Student: How does a small protein grip a surface that mixes charged side chains, which favor water, with exposed hydrophobic ones? The site is on a DUF4325 domain-containing protein from Flavobacteriales.

The target sequence is MEINLGDFKNSYSSVFTGRPQGKLARQKLNLDKIDNSSEVIYVIIPDGVSSINPSFFLGLFFDSYKKLKDKFNTKYKFKFLSNNPETINVLQENINDALRNAHNSVNVDFNNLFKL

The starting 70-residue minibinder is SRILYYFLNLNYDDDYDDLEAALREEGIPYELDRRKKILTVDKKYAKKAQEEFEELFGSSLYMRVEEENQ

The predicted pose of the binder on its target:
Amino acid sequence: MEINLGDFKNSYSSVFTGRPQGKLARQKLNLDKIDNSSEVIYVIIPDGVSSINPSFFLGLFFDSYKKLKDKFNTKYKFKFLSNNPETINVLQENINDALRNAHNSVNVDFNNLFKL
Amino acid sequence: SRILYYFLNLNYDDDYDDLEAALREEGIPYELDRRKKILTVDKKYAKKAQEEFEELFGSSLYMRVEEENQ
Repeated sequence: MEINLGDFKNSYSSVFTGRPQGKLARQKLNLDKIDNSSEVIYVIIPDGVSSINPSFFLGLFFDSYKKLKDKFNTKYKFKFLSNNPETINVLQENINDALRNAHNSVNVDFNNLFKL
Repeated sequence: SRILYYFLNLNYDDDYDDLEAALREEGIPYELDRRKKILTVDKKYAKKAQEEFEELFGSSLYMRVEEENQ
């Protein structure tokens, strides 16, 4: 199954931003139901996207990560349609930053101040 | 008295931009320290402020709450 994030970007913007916008995209895609399925999901990042703010990604996928944990990367595969390696690297770094935040949120004791 | 919200995992500037816009639209007086990730509101606004940021951030938000007497 494929989902294309291009449907959730402003037509005049190259950036996905806003945690509420990510939460709205999650709702429209019905990811709560999809997360209960055995299906592998290919997430398409269309050409012309220059960045995915980690807050948007977390609005979209935090609940999926919390539910799936180690299985998140088996469930969701990201495909970047850009031909620019620099753009692909930036998009991968945005996603990695968001996943680090999700990991730290669900796996560490916030009773103590966390510093890297 | 005042209520302090310590946002433990809200790390991104666009989250705080959305928070400030929502609080200003609702007319809620607040102080925000983005470096320390602390939102301070008068206790009489705390319930309304919490409704706003829980709507914005949902289950992805982890926080601690402290009451400060004035």

Tutor: It has to cover hydrophobic patches while giving buried polar groups suitable partners. All structures and binding effects here are computed predictions, not measurements.

Student: The first candidate changes the binder by D18Y/Q50K/S60T. What happens?

Tutor: Asp18 grazes target Gly18, Arg19 and Pro20, Gln50 has no consistent contact, and Ser60 hydrogen-bonds to target Arg19 and rests against target Phe62. The candidate scores far below the start. No reliable binding arrangement emerges, and no single substitution can be blamed.

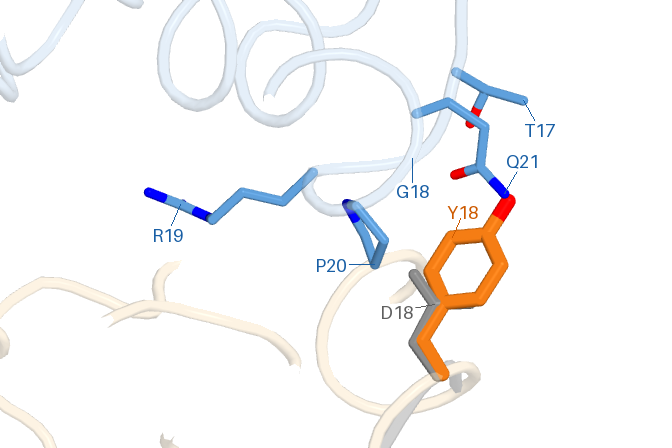
D18Y overlaid on the starting pose near target Gly18, Arg19 and Pro20, with the old side chain gray, the new one orange and target residues blue. Throughout, dashed lines are the polar contacts of just the one model drawn; the text counts only contacts that most of the models share.

Student: What about E55D/L56F/F57Y, in the second helix?

Tutor: Glu55 and Leu56 skim the target around Lys23, while Phe57 leans on target Arg19. The modelled interface deteriorates sharply. Asp55 gains a backbone hydrogen bond to target Lys23, Phe56 meets target Pro20 and Tyr57 keeps the arginine contact, but binder Tyr62 loses target Ser105. Perhaps the larger rings disturb the fit elsewhere.

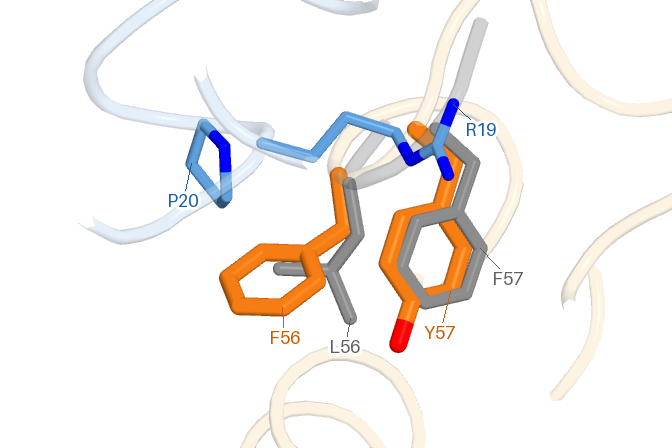
L56F/F57Y beside target Arg19 and Pro20.

Student: And F53L alone?

Tutor: Phe53, in that same helix, has no consistent target contact. Predicted binding is improved, and this becomes the parent sequence. Leu53 only brushes target Leu116, but binder Tyr12, Leu61 and Tyr62 gain target Asn101, Leu116 and Lys115 respectively, though Tyr62 loses target Phe110. The smaller side chain may let neighboring segments settle differently.

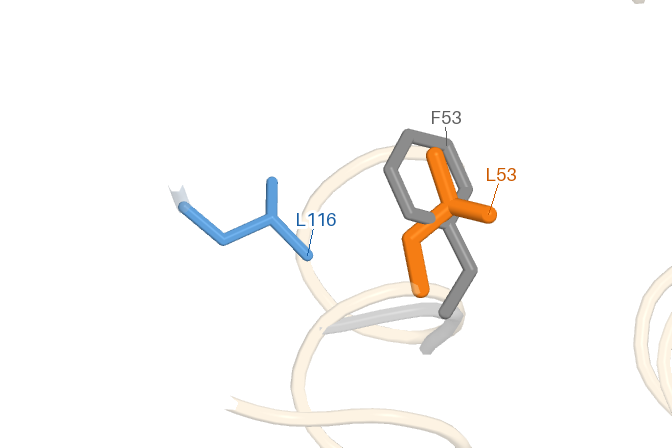
F53L near target Leu116.

Student: How does the loop respond to L8S/N9E/N11L?

Tutor: Leu8 lies against target Leu113, Asn9 hydrogen-bonds to target Ser105, and Asn11 grazes target Asn101. This candidate ranks far lower, with no dependable placement. Removing a hydrophobic contact and altering a hydrogen-bonding group could both contribute.

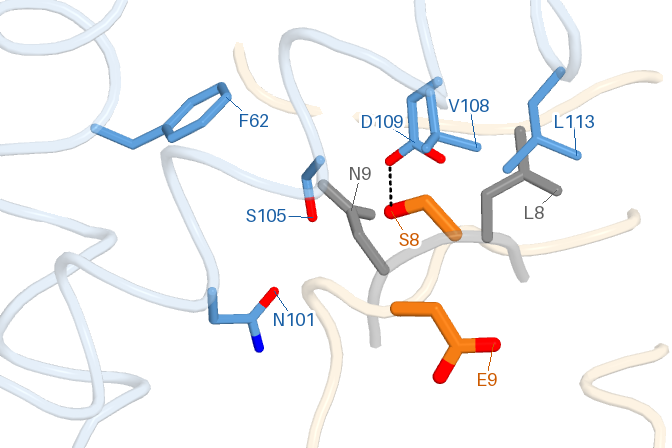
L8S/N9E with target Asn101, Ser105, Val108 and Leu113.

Student: What does S60T do by itself?

Tutor: Ser60 sits in a loop, touching target Arg19 and Phe62. Predicted binding is essentially unchanged, so the parent stays. Threonine keeps both interactions, probably because it also has a hydroxyl, although binder Leu61 and Tyr62 lose target Leu116 and Lys115.

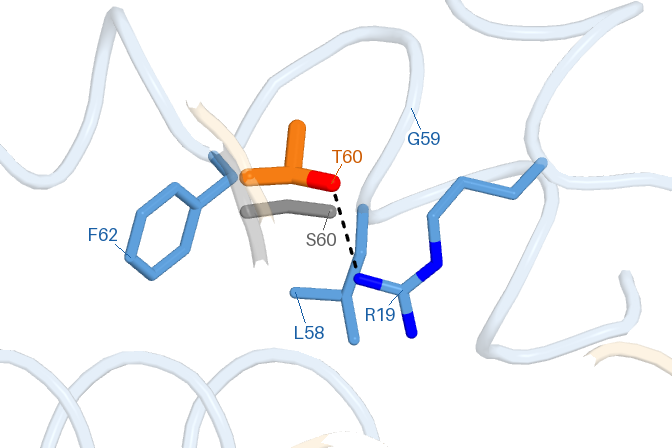
S60T beside target Arg19 and Phe62.

Student: Suppose we take Y12R/L53F/E54T?

Tutor: Tyr12 contacts target Pro54, Asp97 and Asn101, hydrogen-bonding to the aspartate, while Leu53 and Glu54 have only glancing contacts. The modelled interaction gets much weaker, and the binder's position is uncertain. Arginine could pair with aspartate but may not replace the ring's packing; the candidate also undoes the helpful F53L.

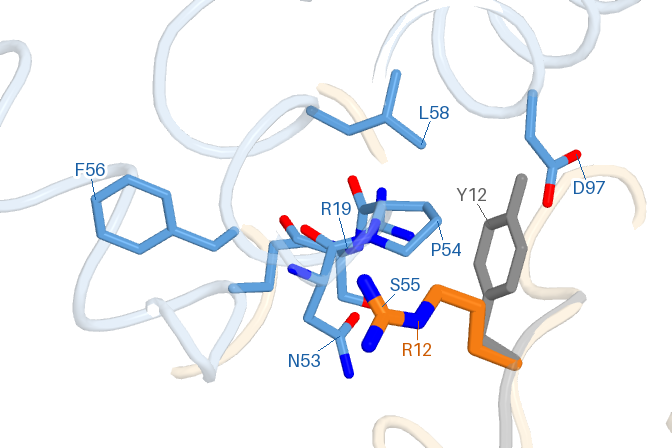
Y12R overlaid on the parent pose near target Pro54, Ser55 and Asp97.

Student: And Y12Q/E54L/R64H?

Tutor: Tyr12 has those same partners, Glu54 skims target Lys23 and Leu116, and Arg64 skims target Asn112 and Phe114. The result scores far below the parent, without a trustworthy arrangement. Losing the tyrosine is a plausible shared cause, but both candidates also change position 54.

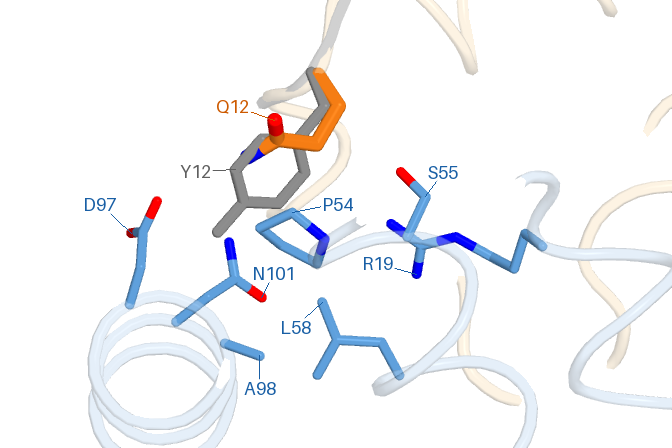
Y12Q overlaid on the parent pose near target Pro54, Asp97 and Asn101.

Student: Where does L10E/S59Q/S60T land?

Tutor: Leu10 grazes target Arg19, Ser59 hydrogen-bonds to target Asp63, and Ser60 touches target Arg19 and Phe62. Predicted binding is greatly reduced, with no convincing docking. Since S60T alone is neutral, suspicion falls on the new charge at position 10 or the longer side chain at 59.

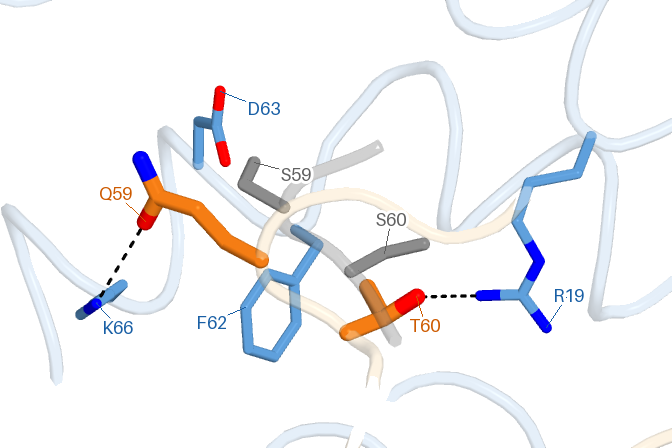
S59Q/S60T with target Arg19, Phe62 and Asp63.

Student: What follows from N11D/S60P/Y62Q?

Tutor: Asn11 brushes target Asn101, Ser60 bonds to target Arg19, and binder Tyr62 spreads across target Phe62, Ser105, Leu113 and Lys115. The modelled interface deteriorates badly. The binder shifts, and although Asp11 and Gln62 hydrogen-bond to target Asn101 and the Ser105 backbone, the arginine bond and most of the ring's contacts vanish. The new bonds apparently cannot compensate.

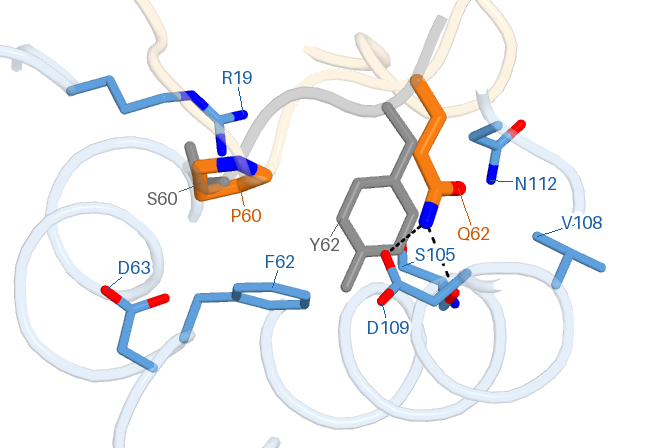
S60P/Y62Q with target Arg19, Phe62 and Ser105.

Student: How about D18Y/E55K/S60T?

Tutor: Asp18, in the first helix, grazes target Gly18 through Pro20, Glu55 has a backbone hydrogen bond to target Lys23, and Ser60 retains its usual partners. This one ranks higher and becomes the parent sequence. Tyr18 lies against target Gly18 and Pro20, a compact surface suited to a flat ring. That may outweigh the lost hydrogen bonds at 55 and 60, though no substitution can claim sole credit. D18Y/S60T fared poorly alongside Q50K on the starting sequence, so context matters.

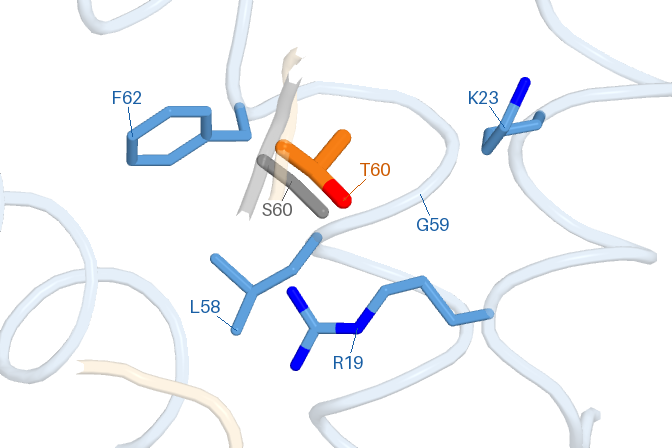
S60T with target Arg19, Lys23 and Phe62.

Student: What is the effect of T60E?

Tutor: Thr60 rests against target Phe62. With glutamate, the modelled interaction gets far weaker. Glu60 forms salt bridges with target Arg19 and Lys23 but also approaches the negatively charged target Asp63, while binder Leu56 and Tyr62 lose target Pro20 and Phe62. Repulsion and disturbed packing probably cost more than the salt bridges return.

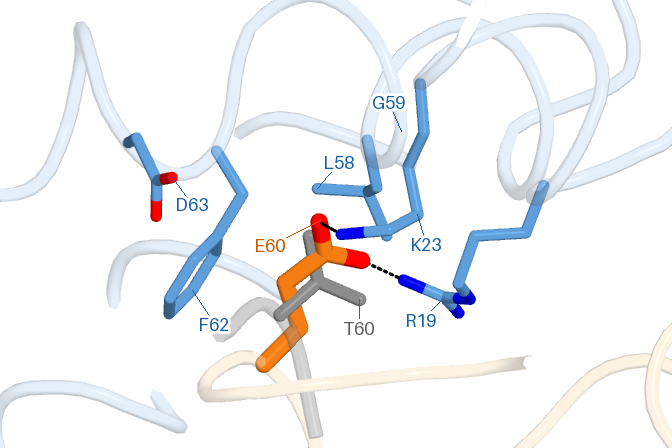
T60E among target Arg19, Lys23, Phe62 and Asp63.

Student: And L8A/K55Q/L61R?

Tutor: Leu8 and Lys55 lightly touch target Val108 and Lys23 respectively, and Leu61 nestles against target Leu116. The candidate ranks much lower and has no reliable placement. Shrinking one leucine and replacing another with a charged residue may remove hydrophobic support.

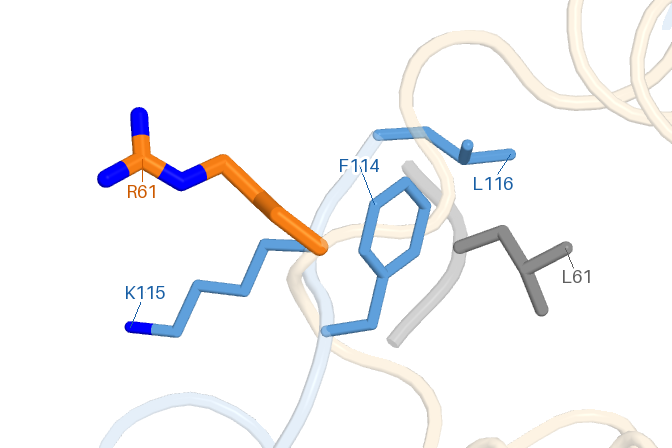
L61R overlaid on the parent pose near target Phe114, Lys115 and Leu116.

Student: What comes of D13Q/Y18W/A49V?

Tutor: Asp13 and Ala49 have no consistent target contact, while Tyr18 covers target Gly18 and Pro20. The modelled interface improves, giving a new parent sequence. Trp18 extends the coverage to target Gln21, and binder Tyr12 regains target Asn101. The larger ring is a likely contributor, though Gln13 and Val49, still without steady contacts, could help indirectly.

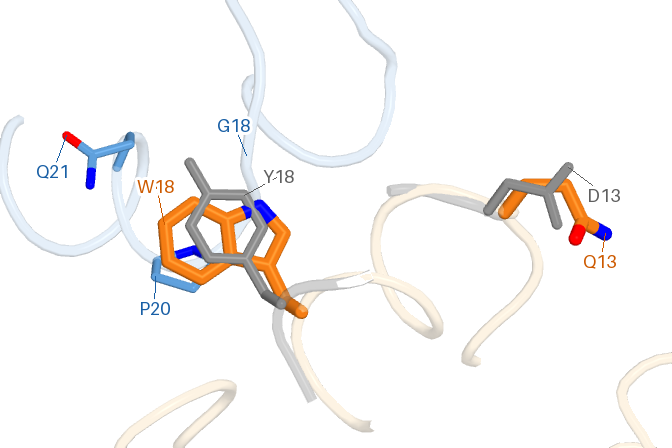
D13Q/Y18W, with target Gly18, Pro20 and Gln21.

Student: How does S59D/T60D/M63I compare?

Tutor: In this parent, Ser59 hydrogen-bonds to target Asp63, Thr60 bonds to target Arg19 and touches target Phe62, and Met63 skims target Asn112. Predicted binding is sharply reduced. Both hydrogen bonds disappear, Asp60 sits near target Asp63, Ile63 makes only light contacts, and binder Asn9 and Tyr62 lose target Ser105. As with T60E, charge repulsion seems likely.

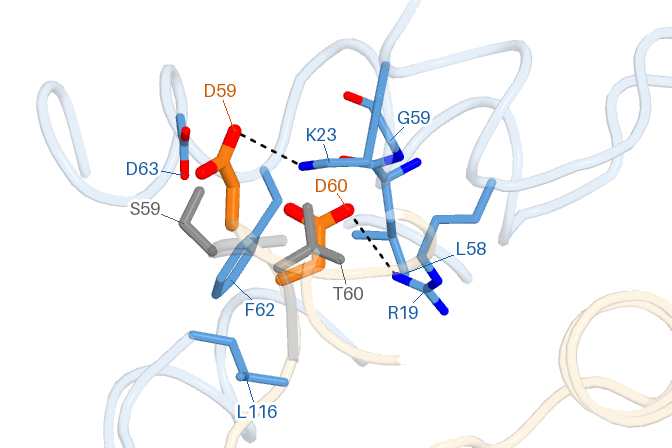
S59D/T60D near target Arg19, Phe62 and Asp63.

Student: What about L8K/D14W/E66Q?

Tutor: Leu8 contacts target Val108 and Phe110, Asp14 hydrogen-bonds to target Ser55, and Glu66 has no regular partner. This scores far below the parent, with no credible arrangement. Lysine may suit the hydrophobic patch poorly, and tryptophan may crowd a small polar site.

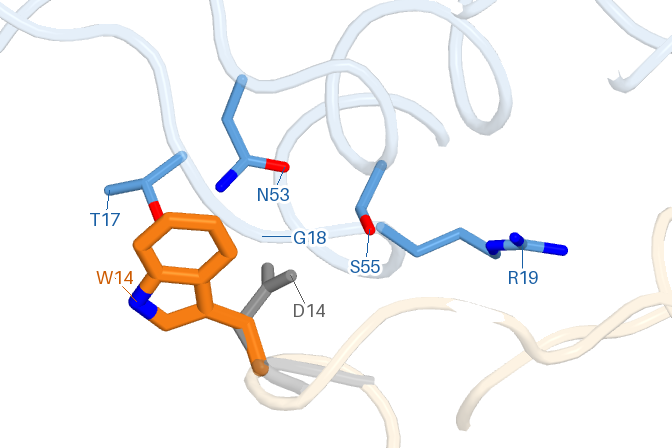
D14W near target Thr17, Asn53 and Ser55.

Student: And L10Q alone?

Tutor: Leu10, in a loop, just grazes target Arg19. The modelled interaction gets much weaker, and the binder's placement becomes uncertain. So slight a contact does not explain this. Leucine may support the loop's shape, which would also fit the result for the candidate containing L10E.

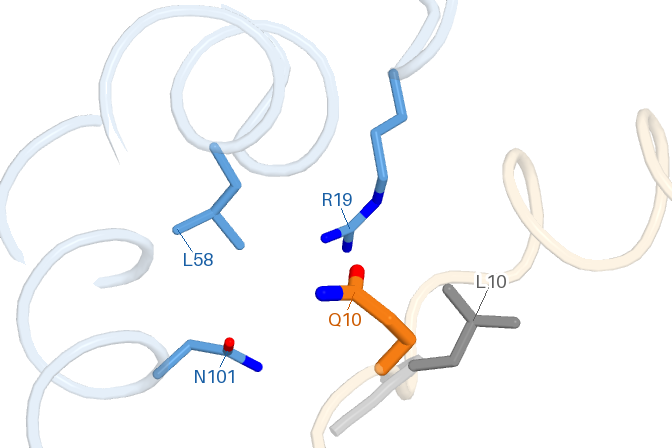
L10Q overlaid on the parent pose near target Arg19, Leu58 and Asn101.

Student: Which design comes out best overall?

Tutor: The one carrying D13Q/D18W/A49V/F53L/E55K/S60T relative to the start. It ranks far higher than that design, with a confidently predicted interface.

Its sequence is SRILYYFLNLNYQDDYDWLEAALREEGIPYELDRRKKILTVDKKYAKKVQEELEKLFGSTLYMRVEEENQ

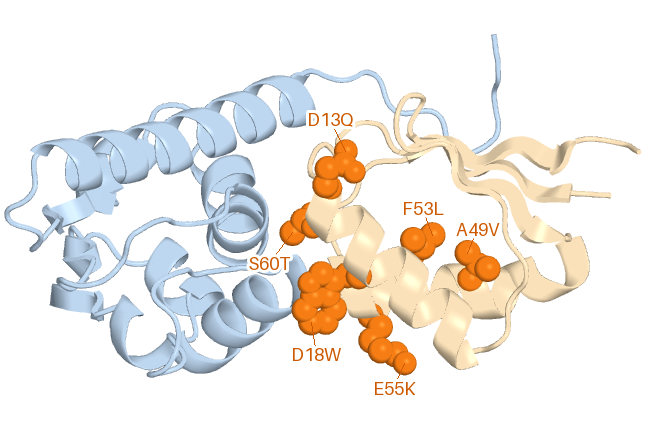
The final complex, with the target pale blue, the binder pale orange and side chains that differ from the start as orange spheres.

Student: So what does this target want from a binder?

Tutor: The predictions favor aromatic rings at three binder positions: Trp18 over target Gly18, Pro20 and Gln21; Tyr12 at target Pro54, Asp97 and Asn101; and Tyr62 against target Phe62, Ser105 and Phe110. Binder Leu8 covers target Val108 and Phe110, Leu56 meets target Pro20, and Phe57 leans on target Arg19.

Short polar side chains supply the pairings: binder Asn9 with target Ser105, Asp14 with target Ser55, Asp15 with target Arg19, Ser59 with target Asp63, and threonine or serine at 60 with target Arg19. Many of these preferences rest on contacts and combined substitutions.

Single substitutions give firmer evidence. They favor leucine at binder positions 10 and 53, despite little direct contact, and argue against a polar residue at 10 or an acidic one at 60, where even new salt bridges accompany weaker predicted binding.